The target is the Regulator of cell morphogenesis and NO signaling from Facklamia, possibly just one domain of it.

Target sequence: MKWKAFLLKNEDKLSTYLNAICKVHGSHHPEVYDVRANYEMILDNIDNEEKVGVLLEEMDDLSNHFEVPNDTCETYQAVYQDLARLYGLYQKR

Starting nanobody, numbered sequentially along the chain: QVQLQESGGGLVQAGGSLRLSCAASGTTFPINIMGWYRQAPGKEREFVATILLYGYTKYADSVKGRFTISRDNAKNTVYLQMNSLKPEDTAVYYCAVVLSGRDMKEYWGQGTQVTVSS

Here is the predicted structure of the unmutated complex.
Amino acid sequence: MKWKAFLLKNEDKLSTYLNAICKVHGSHHPEVYDVRANYEMILDNIDNEEKVGVLLEEMDDLSNHFEVPNDTCETYQAVYQDLARLYGLYQKR
Amino acid sequence: QVQLQESGGGLVQAGGSLRLSCAASGTTFPINIMGWYRQAPGKEREFVATILLYGYTKYADSVKGRFTISRDNAKNTVYLQMNSLKPEDTAVYYCAVVLSGRDMKEYWGQGTQVTVSS
């Protein structure tokens, strides 16, 4: 419940920011493309809590627990902070 | 209707190598997750490796360093390069895919036998 409300409240920001960091940083940080792909699948499957959990766990693994690379921008940091918050809320559900 | 065609299994001596392939057809949706699983006689099916759409990989601990998963998105094909094979790798190997989009459909191949002799 809380994780779904957080996701829906921040959907426009997360979608816009993920597209931007893929465009700007994707060549140096190609894992971000799979972070975006899993995020998009979460939105398409938001009512399947088990599948959302699998997708979030994959995002956590591939990002090394949403570690922000040191050669990136505030937008990258904002996205990964929000995704880490989302995963934390999911885990406490 | 997605169809999976696996190939590359067979009999090999311990220490040898095999390369499995699995071609997916019958979909216009991108395939988000492609993977390999295996089932030895009398055992539950177990995870071997997965690869995401843009190349992130995950491996079972028992195969890390010996197996390499890869994919060719233009051909909708996933590969498993298996090196340094051991008798305990003997199993039926299954290809599995999960489509992108709403309703995430999961598809499984029929399996290919890998037998590693000592």
């Amino acid at each position: 419940m809380k994780w779904k409300a957080f996701l829906l409240k921040n959907e426009d920001k997360l979608s816009t920011y993920l597209n931007a960091i893929c465009k700007v940083h994707g060549s140096h940080h190609p894992e971000v493309y799979d972070v975006r792909a899993n995020y998009e699948m979460i939105l398409d499957n938001i009512d399947n809590e088990e599948k959302v959990g699998v997708l979030l766990e994959e995002m956590d693994d591939l990002s090394n627990h949403f570690e922000v690379p040191n050669d990136t921008c505030e937008t990258y940091q904002a996205v990964y902070q929000d995704l880490a918050r989302l995963y934390g809320l999911y885990q406490k559900r | 209707q997605v169809q999976l065609q696996e190939s590359g299994g067979g009999l090999v001596q311990a220490g040898g190598s095999l390369r499995l392939s699995c071609a997916a057809s019958g979909t216009t949706f991108p395939i988000n997750i492609m993977g390999w699983y295996r089932q030895a006689p009398g055992k539950e099916r177990e995870f071997v490796a997965t690869i995401l759409l843009y190349g992130y990989t995950k491996y079972a601990d028992s195969v890390k360093g010996r197996f390499t998963i890869s994919r060719d998105n233009a051909k909708n094909t996933v590969y498993l390069q298996m090196n340094s094979l051991k008798p305990e790798d003997t199993a039926v190997y299954y290809c599995a895919v999960v489509l992108s989009g709403r309703d995430m459909k999961e598809y499984w191949g029929q399996g290919t036998q890998v037998t590693v002799s000592s």

All structures and binding effects here were predicted, not measured, and may be mistaken.

The first design made the edit Y56L in the nanobody's CDR2. Y56 had packed against the target's D61 and L62, with a backbone hydrogen bond to D34. Predicted target binding was greatly diminished, and the starting sequence remained the incumbent, the best design so far. No reliable pose emerged, but leucine may have been unable to cover the surface that a flat aromatic ring had covered.

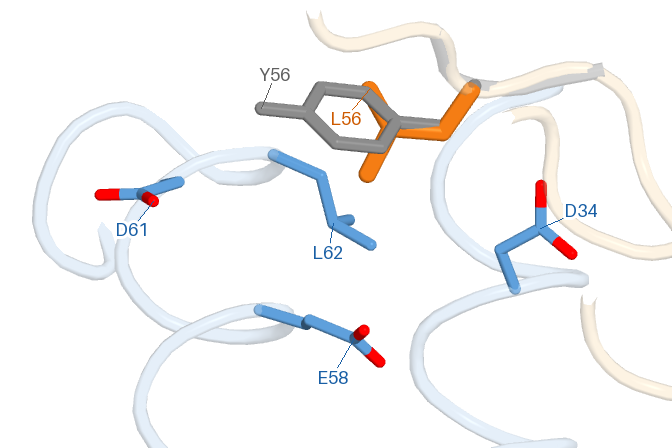
Y56L overlaid on the earlier pose near target D34, E58, D61 and L62, with the old side chain gray, the new one orange and target residues blue. Throughout, dashed lines are the polar contacts of just the one model drawn; the text counts only contacts that most of the models share.

As for V98S, which replaced a CDR3 valine that only grazed the target's M41, the binder was predicted to bind worse. The complex could not be modelled with confidence. So faint a contact hardly explained the loss; perhaps the valine helped support the loop.

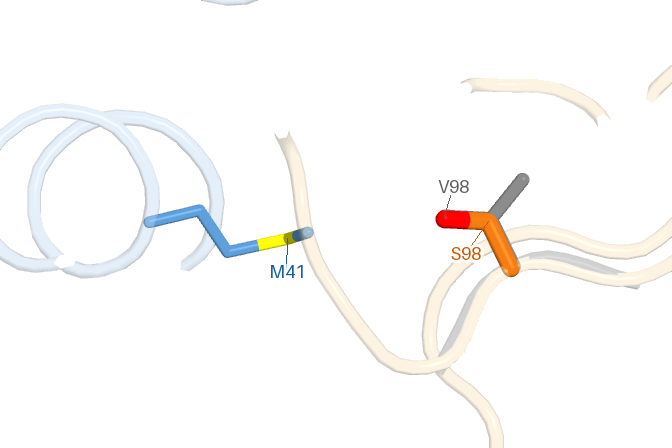
V98S overlaid on the earlier pose, with target M41.

S100D changed another CDR3 residue at the fringe of the target's M41. The variant was predicted to be affinity-lowering and was dropped. Its placement on the target was uncertain, though an added negative charge may have been unwelcome on a surface rich in acidic residues.

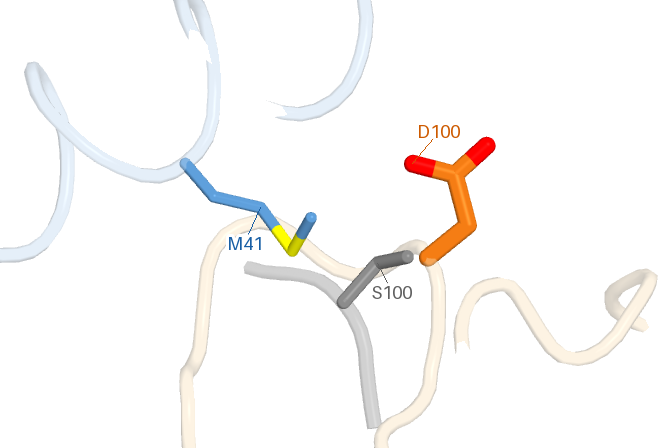
S100D with target M41.

I33R changed a CDR1 isoleucine that had only brushed the target's E58. Predicted binding was greatly enhanced, and this design became the incumbent. The arginine formed a salt bridge with target E58 and a hydrogen bond to N38, although the binder's K58 lost its salt bridge to target D61. A long polar side chain probably supplied partners for groups that isoleucine could not hydrogen-bond with.

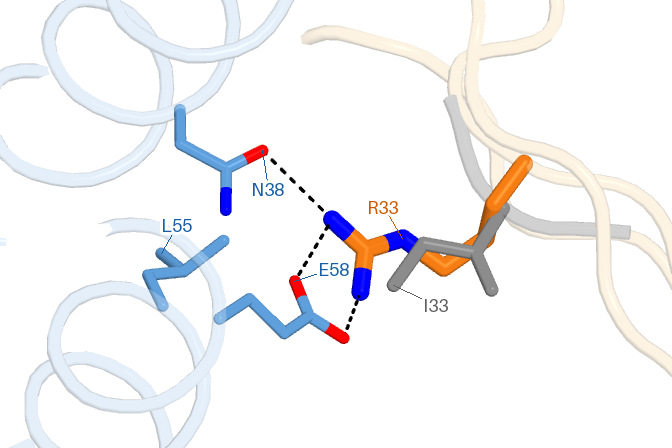
I33R with target N38, L55 and E58.

Y54N/M104L altered CDR2 and CDR3 together. The binder's Y54 had lain against target Y33, D34 and A37, with a backbone hydrogen bond to D34, while M104 had packed against target M41, N45, K51 and L55. The binder was expected to bind far worse, and neither edit was kept. No dependable pose was found. Either the loss of the ring or the shorter, branched leucine could have spoiled the packing.

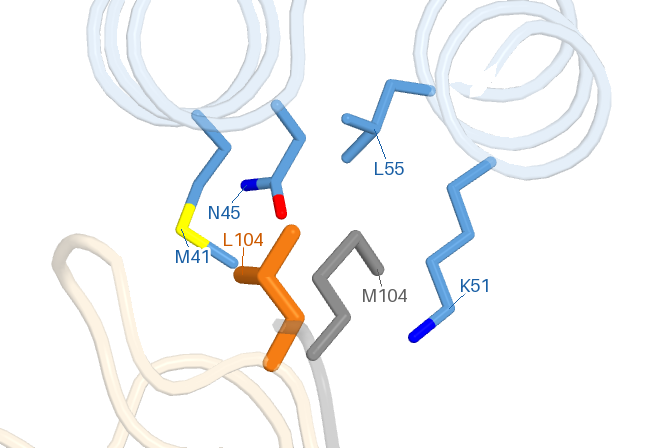
M104L overlaid on the earlier pose, with target M41, N45, K51 and L55.

In Y56F/M104W, the incumbent's Y56 had been touching target L62 and hydrogen-bonding through its backbone to D34, and M104 had occupied the patch formed by target M41, N45, K51 and L55. The pair was predicted to be strongly affinity-enhancing, and both edits joined R33 in the new incumbent. F56 kept the backbone bond and packed against both D61 and L62. W104 lay against M41, K51 and L55, with a backbone hydrogen bond to N45. The binder's E106 gained a salt bridge to target K51, while its G101, R102 and D103 lost contacts with target D44 and N45. Tryptophan plausibly filled the largely nonpolar patch better, and position 56 seemed to need its ring more than its hydroxyl, but the gain could not be assigned to either edit alone.

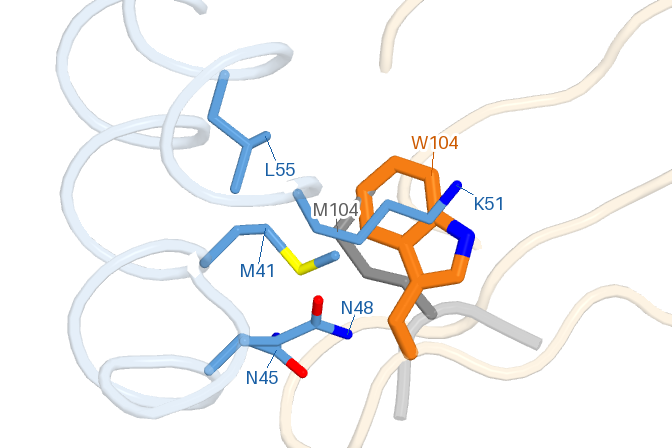
M104W with target M41, N45, N48, K51 and L55.

L99T replaced a CDR3 leucine in marginal contact with the target's M41. Computed binding was sharply diminished, so L99 stayed. Threonine touched M41 just as lightly, but contacts shifted elsewhere. The binder's W104 left target L55 and moved its backbone bond from N45 to K51, and R33 lost its bond to target N38. New backbone bonds from binder G101 and D103 to N45 did not compensate. The leucine may have mattered mainly for the shape of the loop.

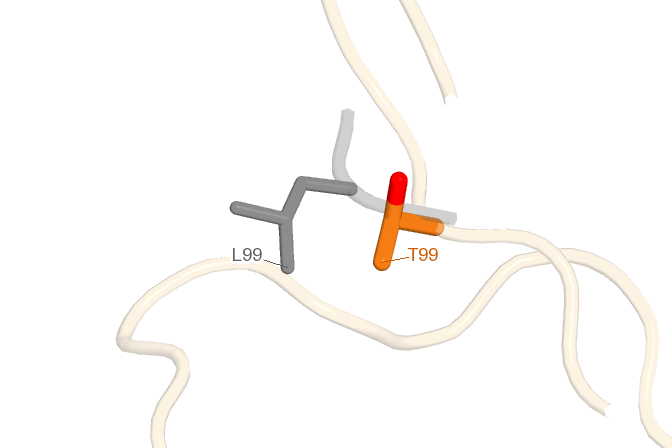
L99T, with no target residue near enough to be drawn.

As for R33Q, which replaced the arginine bonded to target N38 and E58, the binder was predicted to bind about as well as before, and the incumbent stood. Glutamine hydrogen-bonded to E58, while binder residues 101 to 103 regained contacts with target D44 and N45. This suggested that a polar partner for E58 could serve even without a positive charge, though the CDR3 contacts may have helped.

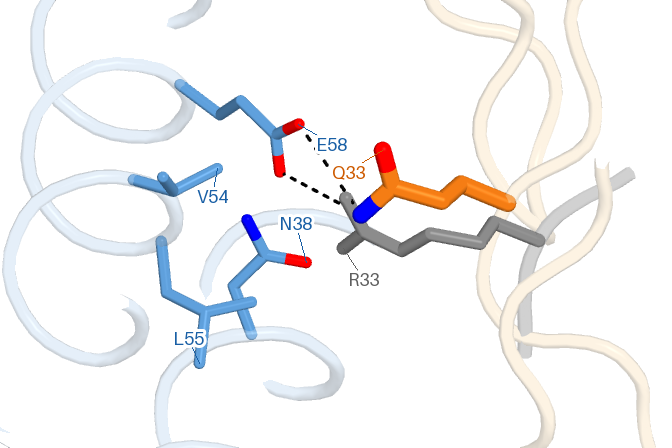
R33Q with target N38, V54, L55 and E58.

L52F changed a CDR2 leucine that packed against the target's D34 and E58. The variant was predicted to be strongly affinity-lowering and was discarded. Phenylalanine touched the same residues, but the binder lost the W104 backbone bond to target N45 and the E106 salt bridge to K51, while its G101 gained a bond to N45. The local contacts did not explain the drop; the larger ring may have changed how the whole nanobody sat.

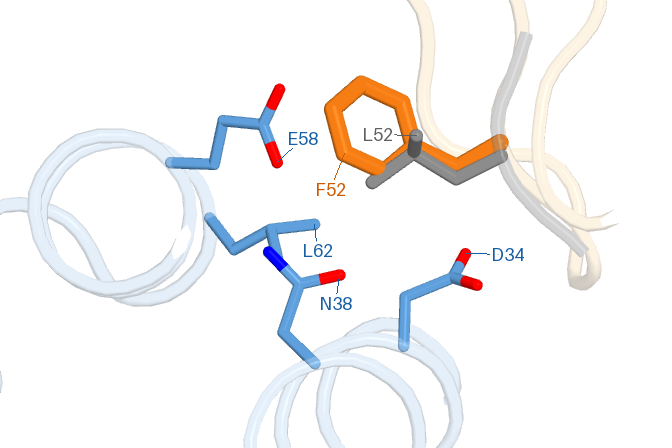
L52F with target D34, N38, E58 and L62.

Y54W/D103N changed the CDR2 tyrosine resting on target Y33, D34 and A37, along with a CDR3 aspartate that just reached target D44 and N45. Modelled binding was diminished, and the incumbent was retained. W54 kept Y33 and D34 but lost A37. Binder N103 and G101 made backbone bonds to N45 and R102 met D44, but the links from binder R33 to target N38 and from binder E106 to target K51 disappeared. Tryptophan may have fitted less neatly than tyrosine, although D103N could also have been responsible.

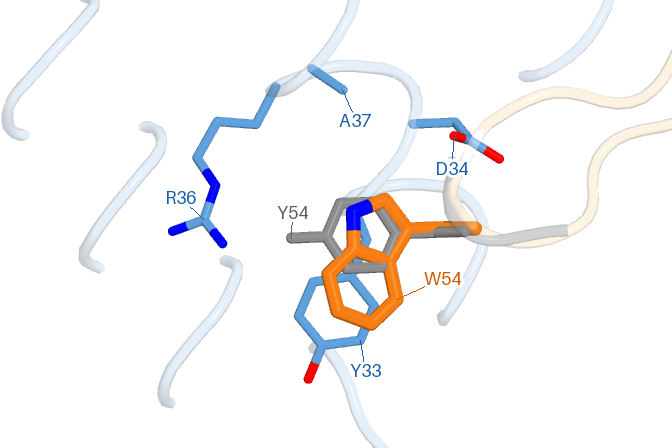
Y54W with target Y33, D34, R36 and A37.

R33I/W104L restored the original CDR1 isoleucine and put leucine in CDR3. R33 had engaged target N38 and E58, and W104 had covered target M41, K51 and L55, with a backbone bond to N45. The binder was predicted to bind much worse, and both edits were rejected. No trustworthy pose resulted. Undoing the earlier gain at position 33 probably contributed. Leucine at 104 had again appeared in a poorer design, but never as the only edit.

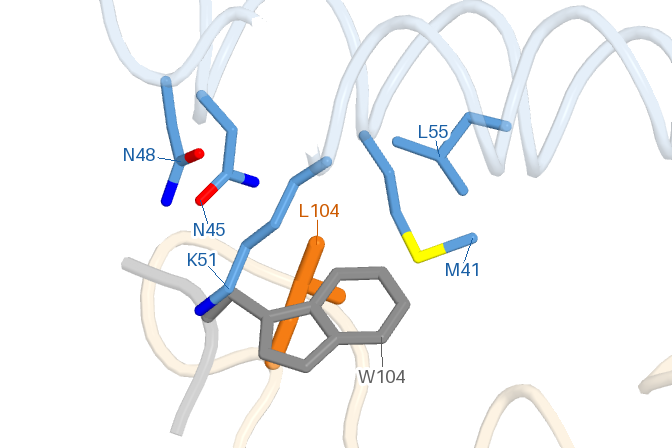
W104L with target M41, N45, N48, K51 and L55.

L52R/D103N replaced the leucine lying against target D34 and E58 and the aspartate at the edge of target D44 and N45. This variant was predicted to be strongly affinity-lowering and was not carried forward. The model did not settle on a convincing complex. Arginine might seem a natural partner for acidic residues, but it may have been too long for the space leucine occupied. The part played by D103N again remained unresolved.

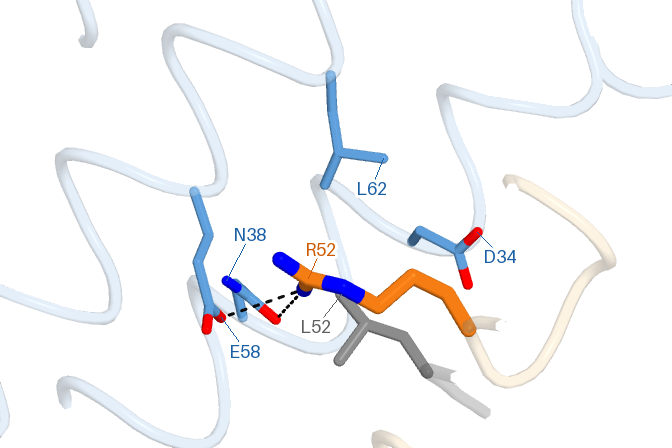
L52R with target D34, N38, E58 and L62.

L99I exchanged the CDR3 leucine that skimmed target M41 for its isomer. Predicted binding was greatly diminished, leaving the incumbent in place. Isoleucine made the same faint contact. The binder's R33 lost target N38 and its E106 lost target K51, despite new contacts from G101, R102 and W104. Isoleucine and threonine both branch at the beta carbon, close to the backbone, so the loop may have needed leucine's particular shape and not just a hydrophobic residue.

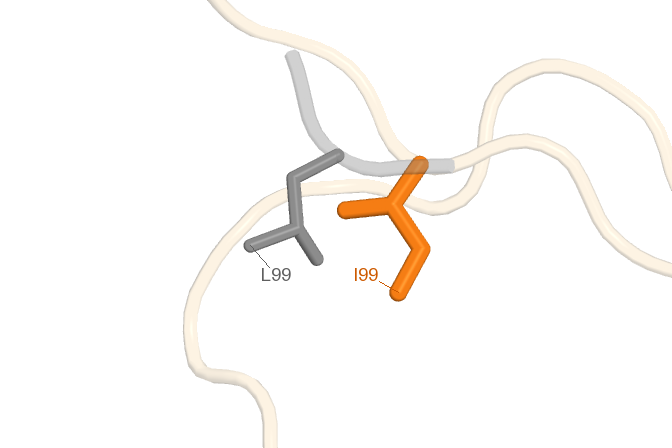
L99I, with no target residue close enough to be shown.

As for R33K, an edit to the arginine that linked target N38 and E58, the binder was predicted to bind better, and this design became the incumbent. Lysine kept the salt bridge to E58, and the neighbouring binder residue N32 took over the hydrogen bond to N38. The binder's G101 and R102 regained target N45 and D44, while its E106 lost K51. Lysine's smaller tip may have satisfied E58 while leaving room for N32.

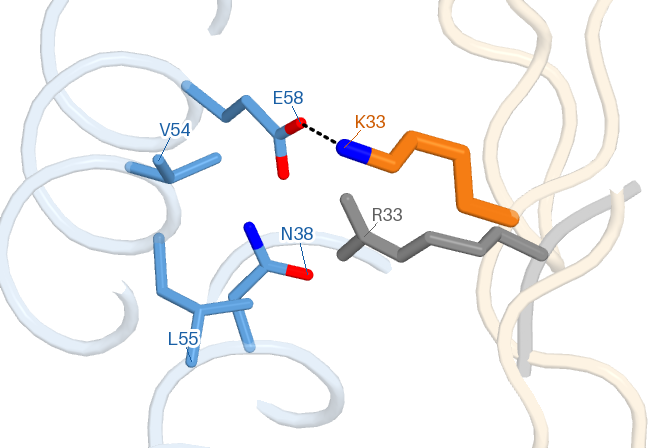
R33K with target N38, V54, L55 and E58.

L52K put lysine in place of the CDR2 leucine packed against target D34 and E58. The variant was predicted to be strongly affinity-lowering, so leucine was kept. Locally, lysine looked productive: it formed a salt bridge with E58, hydrogen-bonded to N38, and packed against D34 and L62. However, binder F56 lost target D61, and binder W104 traded its backbone bond to target N45 for one to K51 while picking up V54. The cost of burying a charge close to the binder's K33, or of shifting the pose, may have outweighed the new contacts.

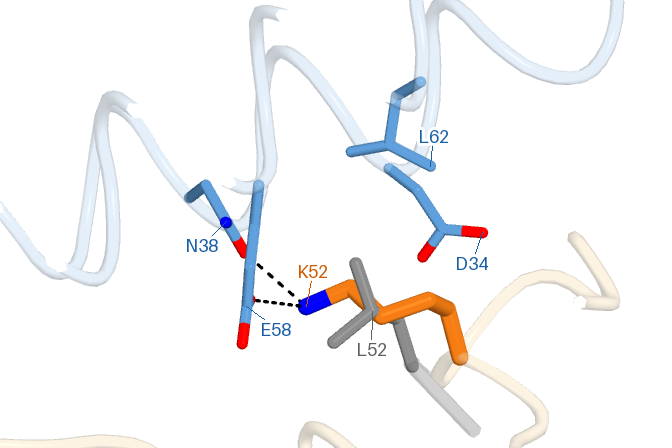
L52K with target D34, N38, E58 and L62.

L52F/L99Y placed aromatic rings where one leucine had met target D34 and E58 and the other had grazed target M41. Computed binding was greatly diminished, and neither edit was adopted. F52 additionally reached target L62 and binder K33 packed against E58, but Y99 made no consistent contact with the target. The binder lost the bond from N32 to target N38, the backbone bond from L53 to target D34, and the packing of Y54 on target A37. Since L52F alone had already fared poorly, crowding at position 52 was a plausible cause, and the effect of L99Y could not be separated.

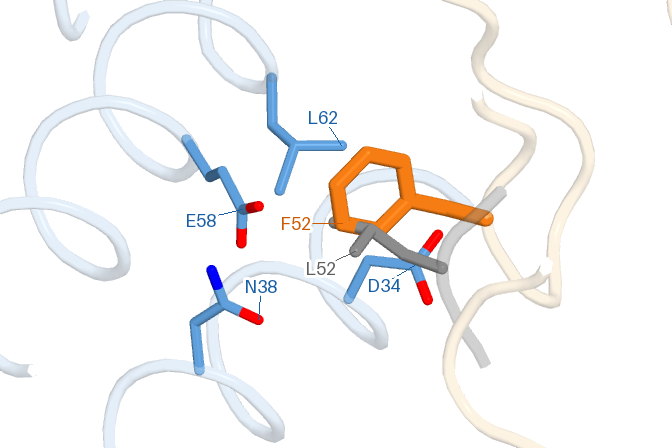
L52F with target D34, N38, E58 and L62.

The best design overall carried I33K/Y56F/M104W. It was predicted to bind far better than the starting nanobody, with a confidently modelled interface.

Final sequence: QVQLQESGGGLVQAGGSLRLSCAASGTTFPINKMGWYRQAPGKEREFVATILLYGFTKYADSVKGRFTISRDNAKNTVYLQMNSLKPEDTAVYYCAVVLSGRDWKEYWGQGTQVTVSS

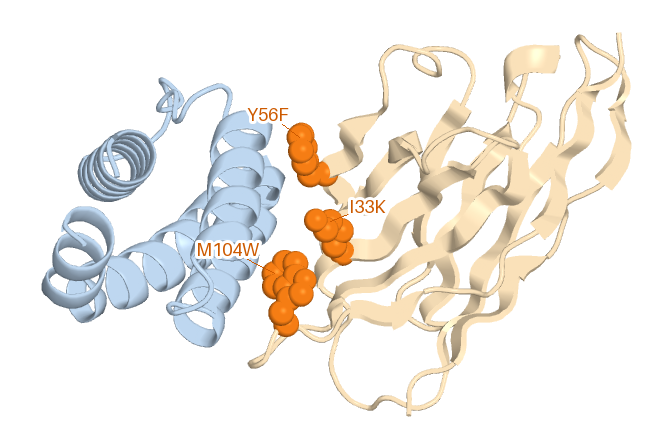
The final complex, with the target pale blue, the binder pale orange and the side chains that differ from the start as orange spheres.

On this mostly helical face of the target, the predictions favored a long polar side chain at binder position 33 to meet target E58. Lysine did best, and glutamine roughly matched arginine. In CDR2, the backbone of binder residues 53 to 56 held target D34, with leucine at 52 against D34 and E58, tyrosine at 54 against target Y33 and A37, and an aromatic ring at 56 over target D61 and L62. In CDR3, the favored design placed a large hydrophobic residue at 104 against target M41, K51 and L55, although tryptophan's advantage was seen only together with F56. Around these positions, binder N32 met target N38 and M41, binder K58 paired with target D61, binder R102 touched target D44, and the CDR3 backbone hydrogen-bonded to target N45.

The predictions disfavored aromatic or positively charged replacements at binder position 52, despite the acidic residues nearby, and leucine at 56. Designs that replaced Y54 or put leucine at 104 also did worse, though always with a second edit present. The binder's V98, L99 and S100 hardly touched the target, yet every design that changed one of them was predicted to bind worse, so a sparse set of contacts did not mean that a position was free to vary.